The starting design was a helical minibinder of 84 residues, and the prediction could not settle on how it sat against its target, the multifunctional tRNA nucleotidyl transferase/2'3'-cyclic phosphodiesterase/2'nucleotidase/phosphatase from Clostridium. Every structure and binding effect described here was computed, not measured.

Target sequence, which may be one domain of the protein: MEKNKLREIQKELIICEKPSSYLEEIKDSLRNTPLDALLILQNTEQNLKYHPEGNVWNHVMQVIDTAAKVKEFANDKESLMMGALLHDVGKGPTTKKNKQGRWISYNHDVEGVKLAEKILDYYNYENDEKSKILNLIKYHMHHLYIIQDLPFAKTKEMIKDVDLNDMILLFISDRLGRGQLEDNKKAKEIEDIKKVISILEENYNLDLKNIKEKVKKIEKII

Starting binder sequence: VIELIEELLASVEYEPDDDRNSDLQNYTSYHFSLAMNEAIDAYNNGDTDRFDAVIADLKQAYNYLRSQGFTWETIIAIWEKMNE

Predicted starting complex, target first:
Amino acid sequence: MEKNKLREIQKELIICEKPSSYLEEIKDSLRNTPLDALLILQNTEQNLKYHPEGNVWNHVMQVIDTAAKVKEFANDKESLMMGALLHDVGKGPTTKKNKQGRWISYNHDVEGVKLAEKILDYYNYENDEKSKILNLIKYHMHHLYIIQDLPFAKTKEMIKDVDLNDMILLFISDRLGRGQLEDNKKAKEIEDIKKVISILEENYNLDLKNIKEKVKKIEKII
Amino acid sequence: VIELIEELLASVEYEPDDDRNSDLQNYTSYHFSLAMNEAIDAYNNGDTDRFDAVIADLKQAYNYLRSQGFTWETIIAIWEKMNE
Repeated sequence: MEKNKLREIQKELIICEKPSSYLEEIKDSLRNTPLDALLILQNTEQNLKYHPEGNVWNHVMQVIDTAAKVKEFANDKESLMMGALLHDVGKGPTTKKNKQGRWISYNHDVEGVKLAEKILDYYNYENDEKSKILNLIKYHMHHLYIIQDLPFAKTKEMIKDVDLNDMILLFISDRLGRGQLEDNKKAKEIEDIKKVISILEENYNLDLKNIKEKVKKIEKII
Repeated sequence: VIELIEELLASVEYEPDDDRNSDLQNYTSYHFSLAMNEAIDAYNNGDTDRFDAVIADLKQAYNYLRSQGFTWETIIAIWEKMNE
């Protein structure tokens, strides 16, 4: 039924080795559904210097393909892949040019959670699975706040709200899903993720040994 | 109050940072604007402790935004737009 469409997509995201190919194949079927929110991202520009992949749809496709390479390390594959699919939906309604001609998306994470919740509600996602997906979207940029030691990070709340294993897999997917990365830039992104893990262990007295082992394996795959 | 905040932030030192991140810029700009409103509210209510705490956060965020090439004029324009 039409209400099953997102669940069908979810199942394919779990199976596919390259989910971007599947999503491109079915793209037209998203029209006139709440999933139009994903199609809007095709017209949502990014700063090409920092996002050489171009529009936000291209970014999301690269993120979801990276997530597919690492989904076997997830505790909840469904939440990881759905989080990857929906993580930037907020950029559609919030991306604007400022007076200096720079593309900006001031509150895309906040608006993204609201929009994703409406989408998930429409497709009858239940409370626990819905909450897991929404929390991954809510915190998908938090690695940046942690590394920069910015005052607005909500790291203690994130630790309570998410499975850190799956959150870190989404961080990796988002960082490596940015255009074609040279090997030294991939290494830099992985080192930043390792730094995030170390900060979480030290500052919040967490044992993240299993995640660190997974990151070592992931480093060899990417 | 805005002029006072500008004066307090004028002493913030920064270094240009070529490792630019538009998502982090957007996040920091947004929360800077929210913190501006919090500082104004604290000031208008005479809540000196809250005001000082928010100013400390603004200084740290301002350091970052300046390193990314944001000027005070750009930052205030973002804040004004958010409050329309």

Each variant was made from, and compared with, the best design at that point, called the template. All mutations were in the binder.

## Variant 1: D57F

Under D57F, in helix 3, predicted binding to the target was worse. The mutation replaced a small acidic side chain with a large hydrophobic ring. Neither design could be placed reliably on the target, so contacts could not explain the difference. The starting design remained the template.

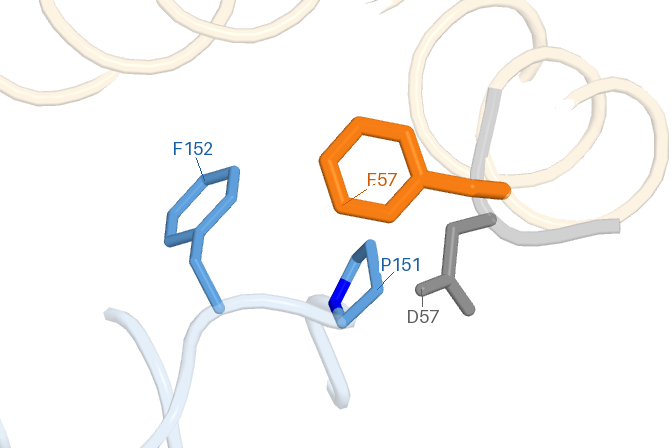
D57F is shown with the old side chain in gray, the new one in orange, and target residues P151 and F152 in blue. Dashes in these pictures mark polar contacts in a single prediction; the text follows the consensus of the predictions, so the two can differ.

## Variant 2: Q25W and D57Y

The binder was changed by Q25W in helix 2 and D57Y in helix 3, and what followed was impaired binding in the model. Both mutations put bulky aromatics in place of polar residues. The binder's placement stayed uncertain, and the loss could not be assigned to either change. Neither was kept.

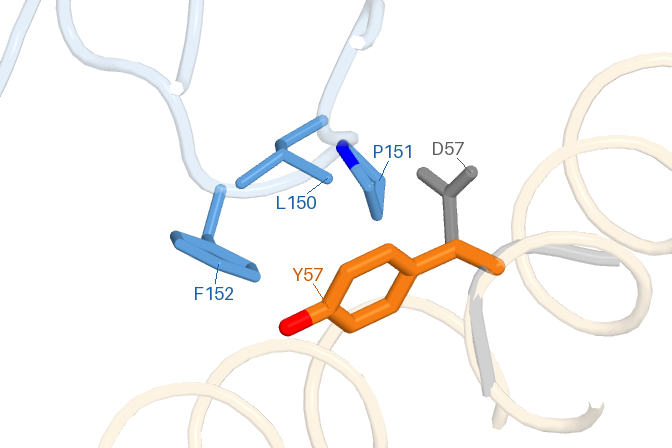
D57Y is shown near target L150, P151 and F152, with the old binder laid onto the new pose.

## Variant 3: Y27E

The model suggested that Y27E, in helix 2, left affinity for the target far higher than before. The binder now took up a well-defined position, with E27 hydrogen bonding to the backbone of target N107 and resting against target M141. A carboxylate is a good acceptor for a backbone amide, and the slimmer side chain may have fitted where the tyrosine ring could not. The gain came despite the nearby negative charge of target D109. This variant became the template.

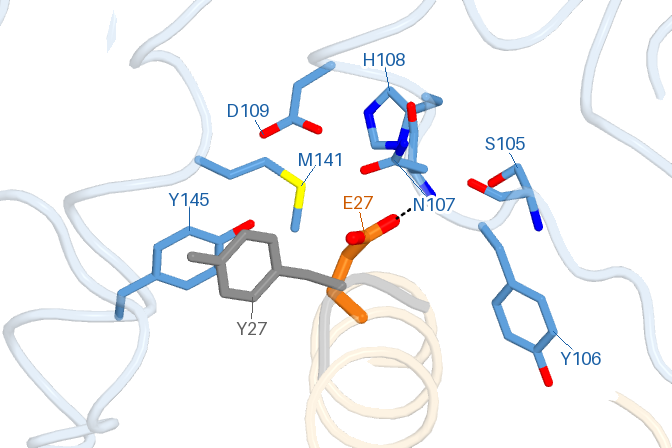
Y27E is shown with target residues S105 to D109, M141 and Y145.

## Variant 4: Q60K

Taken alone, Q60K in helix 3 gave a variant predicted to bind more tightly than the template. The glutamine had hydrogen bonded to the backbone of target D149. Lysine instead formed a salt bridge with that residue's side chain, while staying against target P151. Its long aliphatic stem and positive tip probably suited a loop that offered both a proline ring and an acid. Q60K was carried forward.

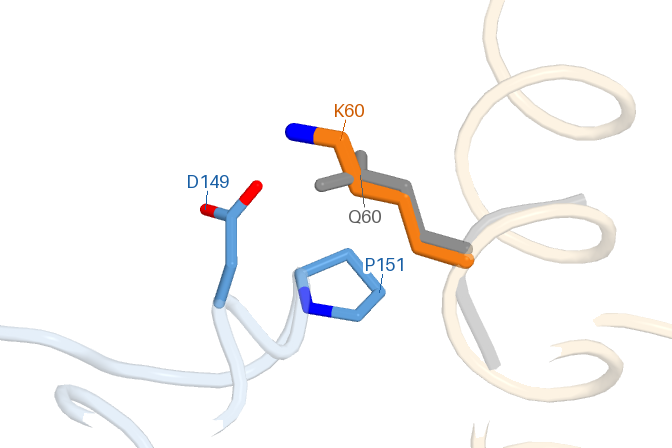
Q60K is shown beside target D149 and P151.

## Variant 5: K60N

The computed effect of K60N was that binding became much weaker. Asparagine lost the salt bridge to target D149 and only grazed the loop from there to P151, presumably because it was both short and uncharged. Elsewhere, binder D23 met target M141, and binder N21 left target L144. The template kept K60.

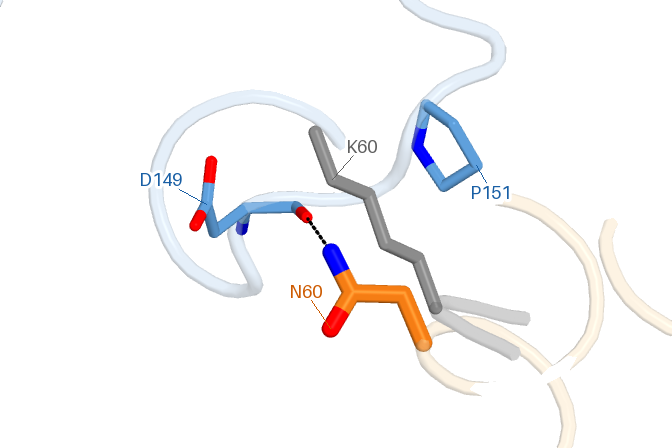
K60N is shown beside target D149 and P151.

## Variant 6: N26D

According to the prediction, the N26D variant bound about as well as the template. In helix 2, N26 had hydrogen bonded to target R102 and the backbone of target W103. Aspartate made a salt bridge with R102 and bonded to the backbone of target S105 instead, still lying against target I104 and Y106.

Binder D23 gained contact with target M141, while binder N21 and L24 lost theirs with target L144 and Q148, respectively. These exchanges may have offset the new charge pair. N26D was not kept.

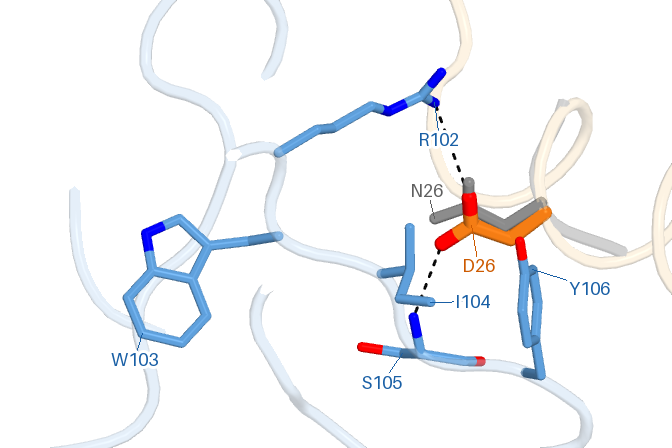
N26D is shown with target residues R102 to Y106.

## Variant 7: E13D

Under E13D, modelled binding was essentially unaffected. This loop position made no lasting contact with the target as either residue, so shortening the side chain while preserving its charge probably had little to disturb. The template retained E13.

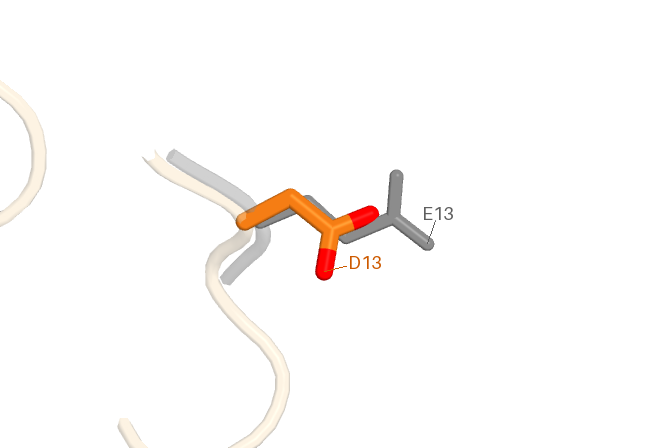
E13D is shown with no target residue close enough to be drawn.

## Variant 8: R20S and A61W

The binder received R20S in a loop and A61W in helix 3, and the predicted result was a large impairment of binding. R20 had leaned on target Y50, which serine hardly reached. Tryptophan pressed against target L150, P151 and F152, a patch that alanine had only brushed. Binder Q25 gained a hydrogen bond to target Y50, but binder T28 lost contact with target F152.

Removal of the arginine, crowding by the tryptophan, or both could have been responsible. Both mutations were dropped.

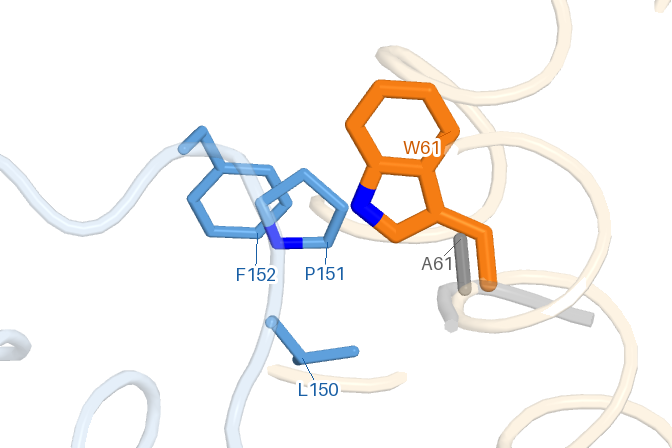
A61W is shown with target L150, P151 and F152.

## Variant 9: K81E

The model suggested that K81E, in helix 4, left affinity higher than before. The binder's lysine had been close to target K99, putting positive charges side by side. Glutamate settled against target N98 and K99 and hydrogen bonded to the K99 backbone. Binder E84 also formed a salt bridge with K99, and binder E27 gained contact with target Y106. Relieving the repulsion probably let this end of the helix engage the target. K81E joined the template.

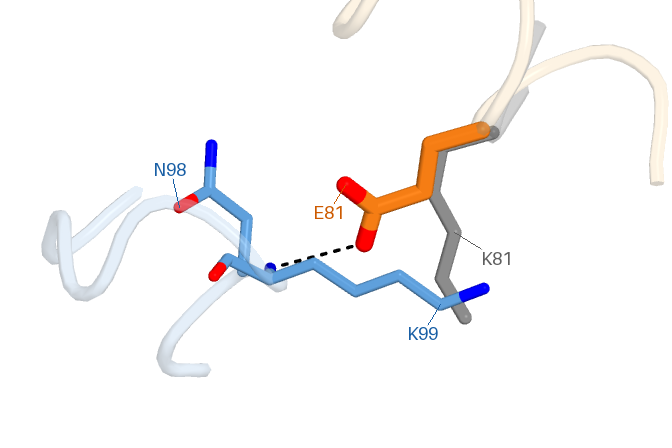
K81E is shown beside target N98 and K99.

## Variant 10: N21H and H31Y

Taken together, N21H in a loop and H31Y in helix 2 gave a variant expected to bind about as tightly as the template. H21 preserved the contact with target L144 and added a hydrogen bond to target R175. Y31 lay against target F152, as the histidine had, and extended to P151. Binder D23 also met target M141. The added contacts did not explain the level outcome, and the pair was not carried forward.

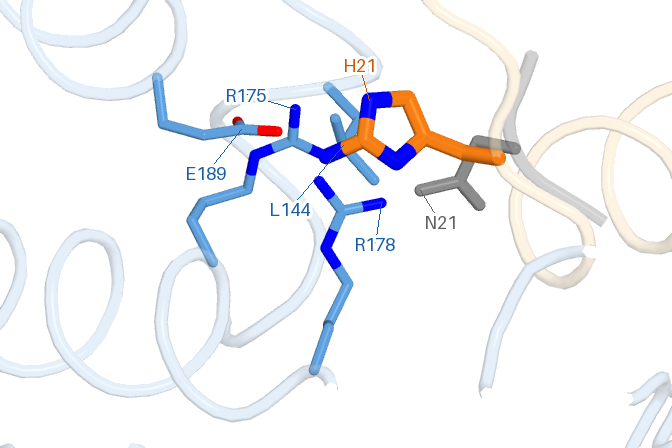
N21H is shown with target L144, R175, R178 and E189.

## Variant 11: E27L

The expected effect of E27L, in helix 2, was weaker binding. Leucine sat against target M141 and Y145 and removed the like-charge pairing with target D109, but it gave up the contact with target Y106 and the hydrogen bond to the N107 backbone. Binder D23 gained target M141 as a neighbour, while binder N21 lost target L144.

Since the predictions preferred glutamate to both tyrosine and leucine, its backbone hydrogen bond seemed worth more here than hydrophobic bulk. E27 stayed.

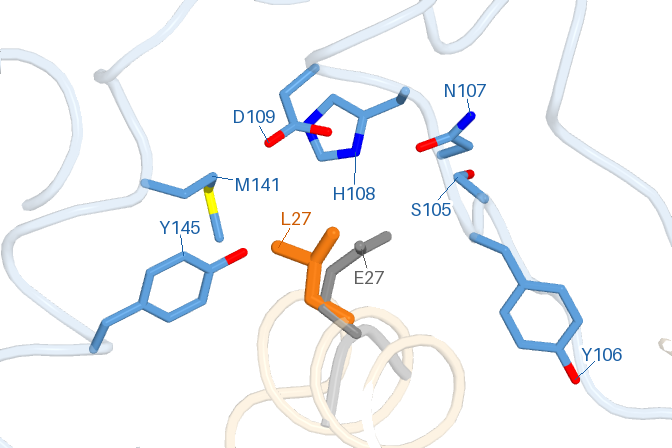
E27L is shown with target residues S105 to D109, M141 and Y145.

## Variant 12: H31Y and N63R

According to the prediction, the variant with H31Y in helix 2 and N63R in helix 3 bound better than the template. Tyrosine again covered target P151 as well as F152. N63 had made no persistent contact, whereas the longer arginine donated hydrogen bonds to the backbone and side chain of target Q148. Binder D23 picked up target M141, while binder N21 and E27 parted from target L144 and Y106, respectively.

The level result for H31Y with N21H hinted that the arginine mattered, but neither mutation was tested alone. Both entered the template.

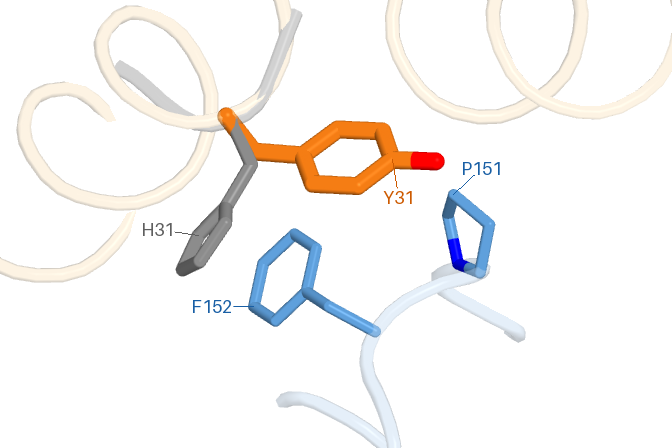
H31Y is shown beside target P151 and F152.

## Variant 13: Y64N

Under Y64N, in helix 3, computed binding was worse. The tyrosine had lain across target Q148 and L150. Asparagine still touched L150 and hydrogen bonded to Q148, but probably could not replace the ring's broad surface.

The changes spread further. Binder D19 lost its salt bridge with target R175, binder L24 left target L150, binder E27 shifted from target M141 to Y145, and binder N21 regained target L144. Y64 was retained.

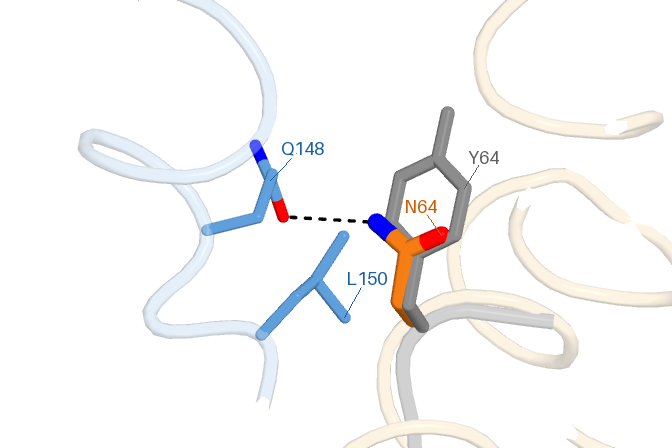
Y64N is shown beside target Q148 and L150.

## Variant 14: M82I

The binder was changed by M82I in helix 4, with no clear net effect on predicted binding. Methionine and isoleucine each rested on target Y106, suggesting that either hydrophobic shape could serve against this ring. The template kept M82.

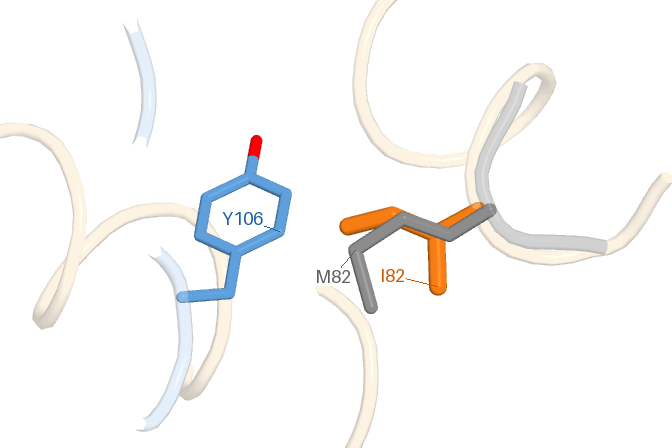
M82I is shown beside target Y106.

## Variant 15: A77T

The model suggested that A77T, also in helix 4, left affinity about where it was. Both residues made only glancing contact with target Q100, so the added hydroxyl and methyl groups apparently found little to engage. Binder E81 lost its contact with target N98 at no evident cost. A77T was not adopted.

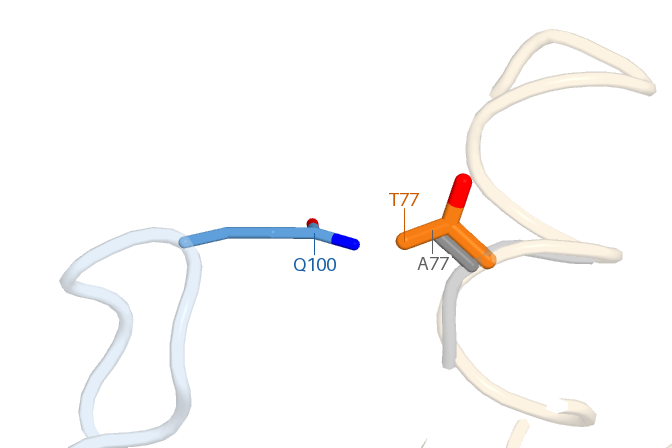
A77T is shown near target Q100.

## Variant 16: Y31I

Taken alone, Y31I in helix 2 gave a variant predicted to bind far less tightly than the template. Isoleucine remained against target F152 but exchanged target P151 for Y145. Binder T28 lost contact with F152, binder D19 lost its salt bridge with target K188, and binder D23 came near the like charge of target D88.

Histidine and tyrosine had both offered a flat ring here. A branched aliphatic side chain may have fitted the proline and phenylalanine surface poorly enough to shift the binder. Y31 stayed.

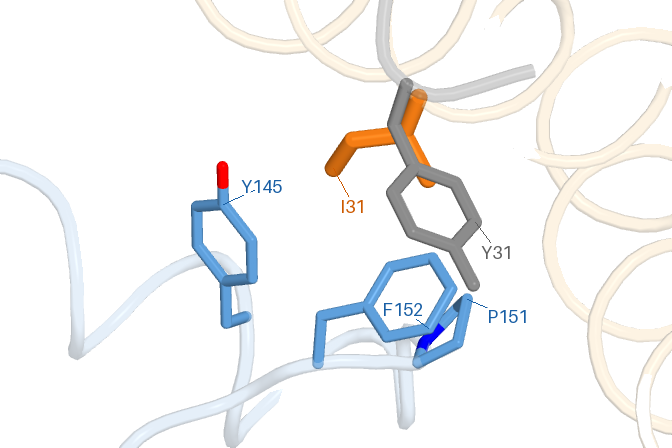
Y31I is shown with target Y145, P151 and F152.

## Variant 17: K60R

The modelled effect of K60R, in helix 3, was that binding became neither appreciably stronger nor weaker. Arginine preserved the salt bridge with target D149 and the packing against D149 and P151, and added hydrogen bonds to the target backbone at D149 and L150. Alongside the glutamine and asparagine results, this suggested that reach and positive charge were what counted. The template kept K60.

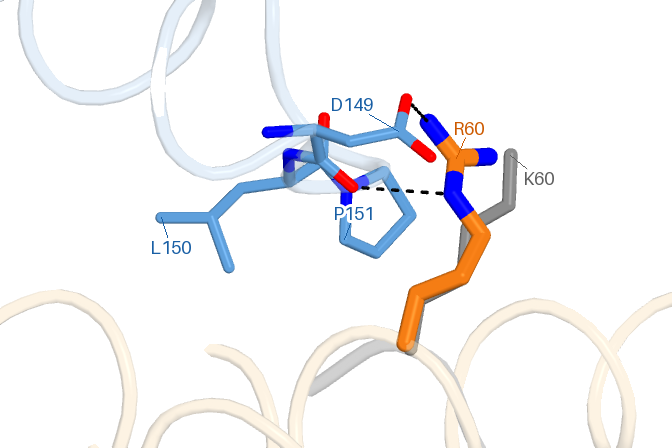
K60R is shown with target D149, L150 and P151.

## Variant 18: S22T

According to the prediction, the S22T variant bound much as the template did. In helix 2, serine had sat against target Y50, whereas threonine only skimmed target N47, Y50 and W103. Binder E27 also lost its hydrogen bond to the backbone of target N107. The contacts did not explain why these losses were tolerated, which cautioned against crediting that bond alone for the value of E27. S22T was not kept.

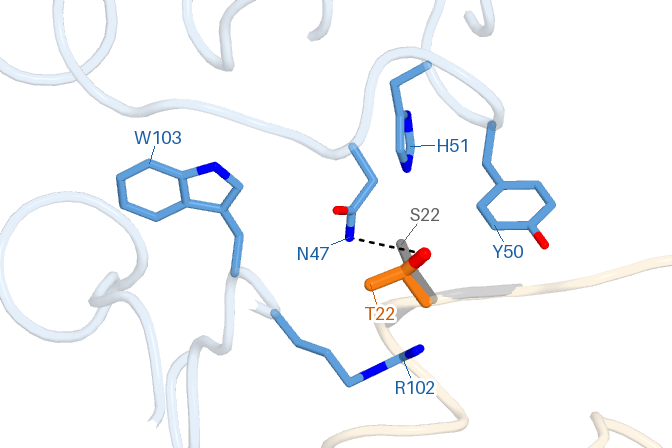
S22T is shown with target N47, Y50, H51, R102 and W103.

## The final design

The best design overall was variant 12, which carried Y27E, H31Y, Q60K, N63R and K81E. It was predicted to bind far better than the starting design, and its interface was modelled with confidence.

Final binder sequence: VIELIEELLASVEYEPDDDRNSDLQNETSYYFSLAMNEAIDAYNNGDTDRFDAVIADLKKAYRYLRSQGFTWETIIAIWEEMNE

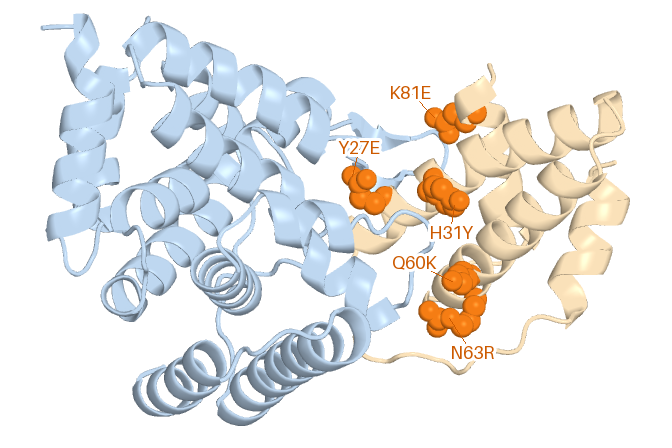
The whole final complex is shown with the target in pale blue, the binder in pale orange, and the side chains that differ from the start as orange spheres.

## What the predictions favored

Helix 2 carried much of the interface. The predictions favored glutamate at binder position 27, beside target M141 and the N107 backbone, and a ring at position 31, where tyrosine covered target P151 and F152. Around these, binder L24 lay against target L144, Y145 and L150, and binder Q25 and N26 hydrogen bonded to the target strand at R102 and W103. Binder D23 paired with target K91, and D19 in the preceding loop paired with target R175 and K188, although neither acid was varied.

On helix 3, the predictions favored a long, positive side chain at position 60, either lysine or arginine, facing target D149. They preferred tyrosine to asparagine at 64, against target Q148 and L150. Arginine at 63 reached target Q148, though its benefit was seen only together with H31Y. On helix 4, they favored glutamate at 81 near target K99, and accepted methionine or isoleucine at 82 against target Y106.

The choices to avoid, by the same predictions, were tyrosine or leucine at binder position 27, isoleucine at 31, a neutral amide at 60, asparagine at 64 and lysine at 81. R20S with A61W was also strongly disfavored. The variants with aromatics at 57 fared worse too, although they were tried only while the binder's placement was uncertain. Extra contacts alone did not reliably raise predicted affinity, which responded more to complementary charges at target D149 and K99 and to keeping rings against the target stretch from Q148 to F152.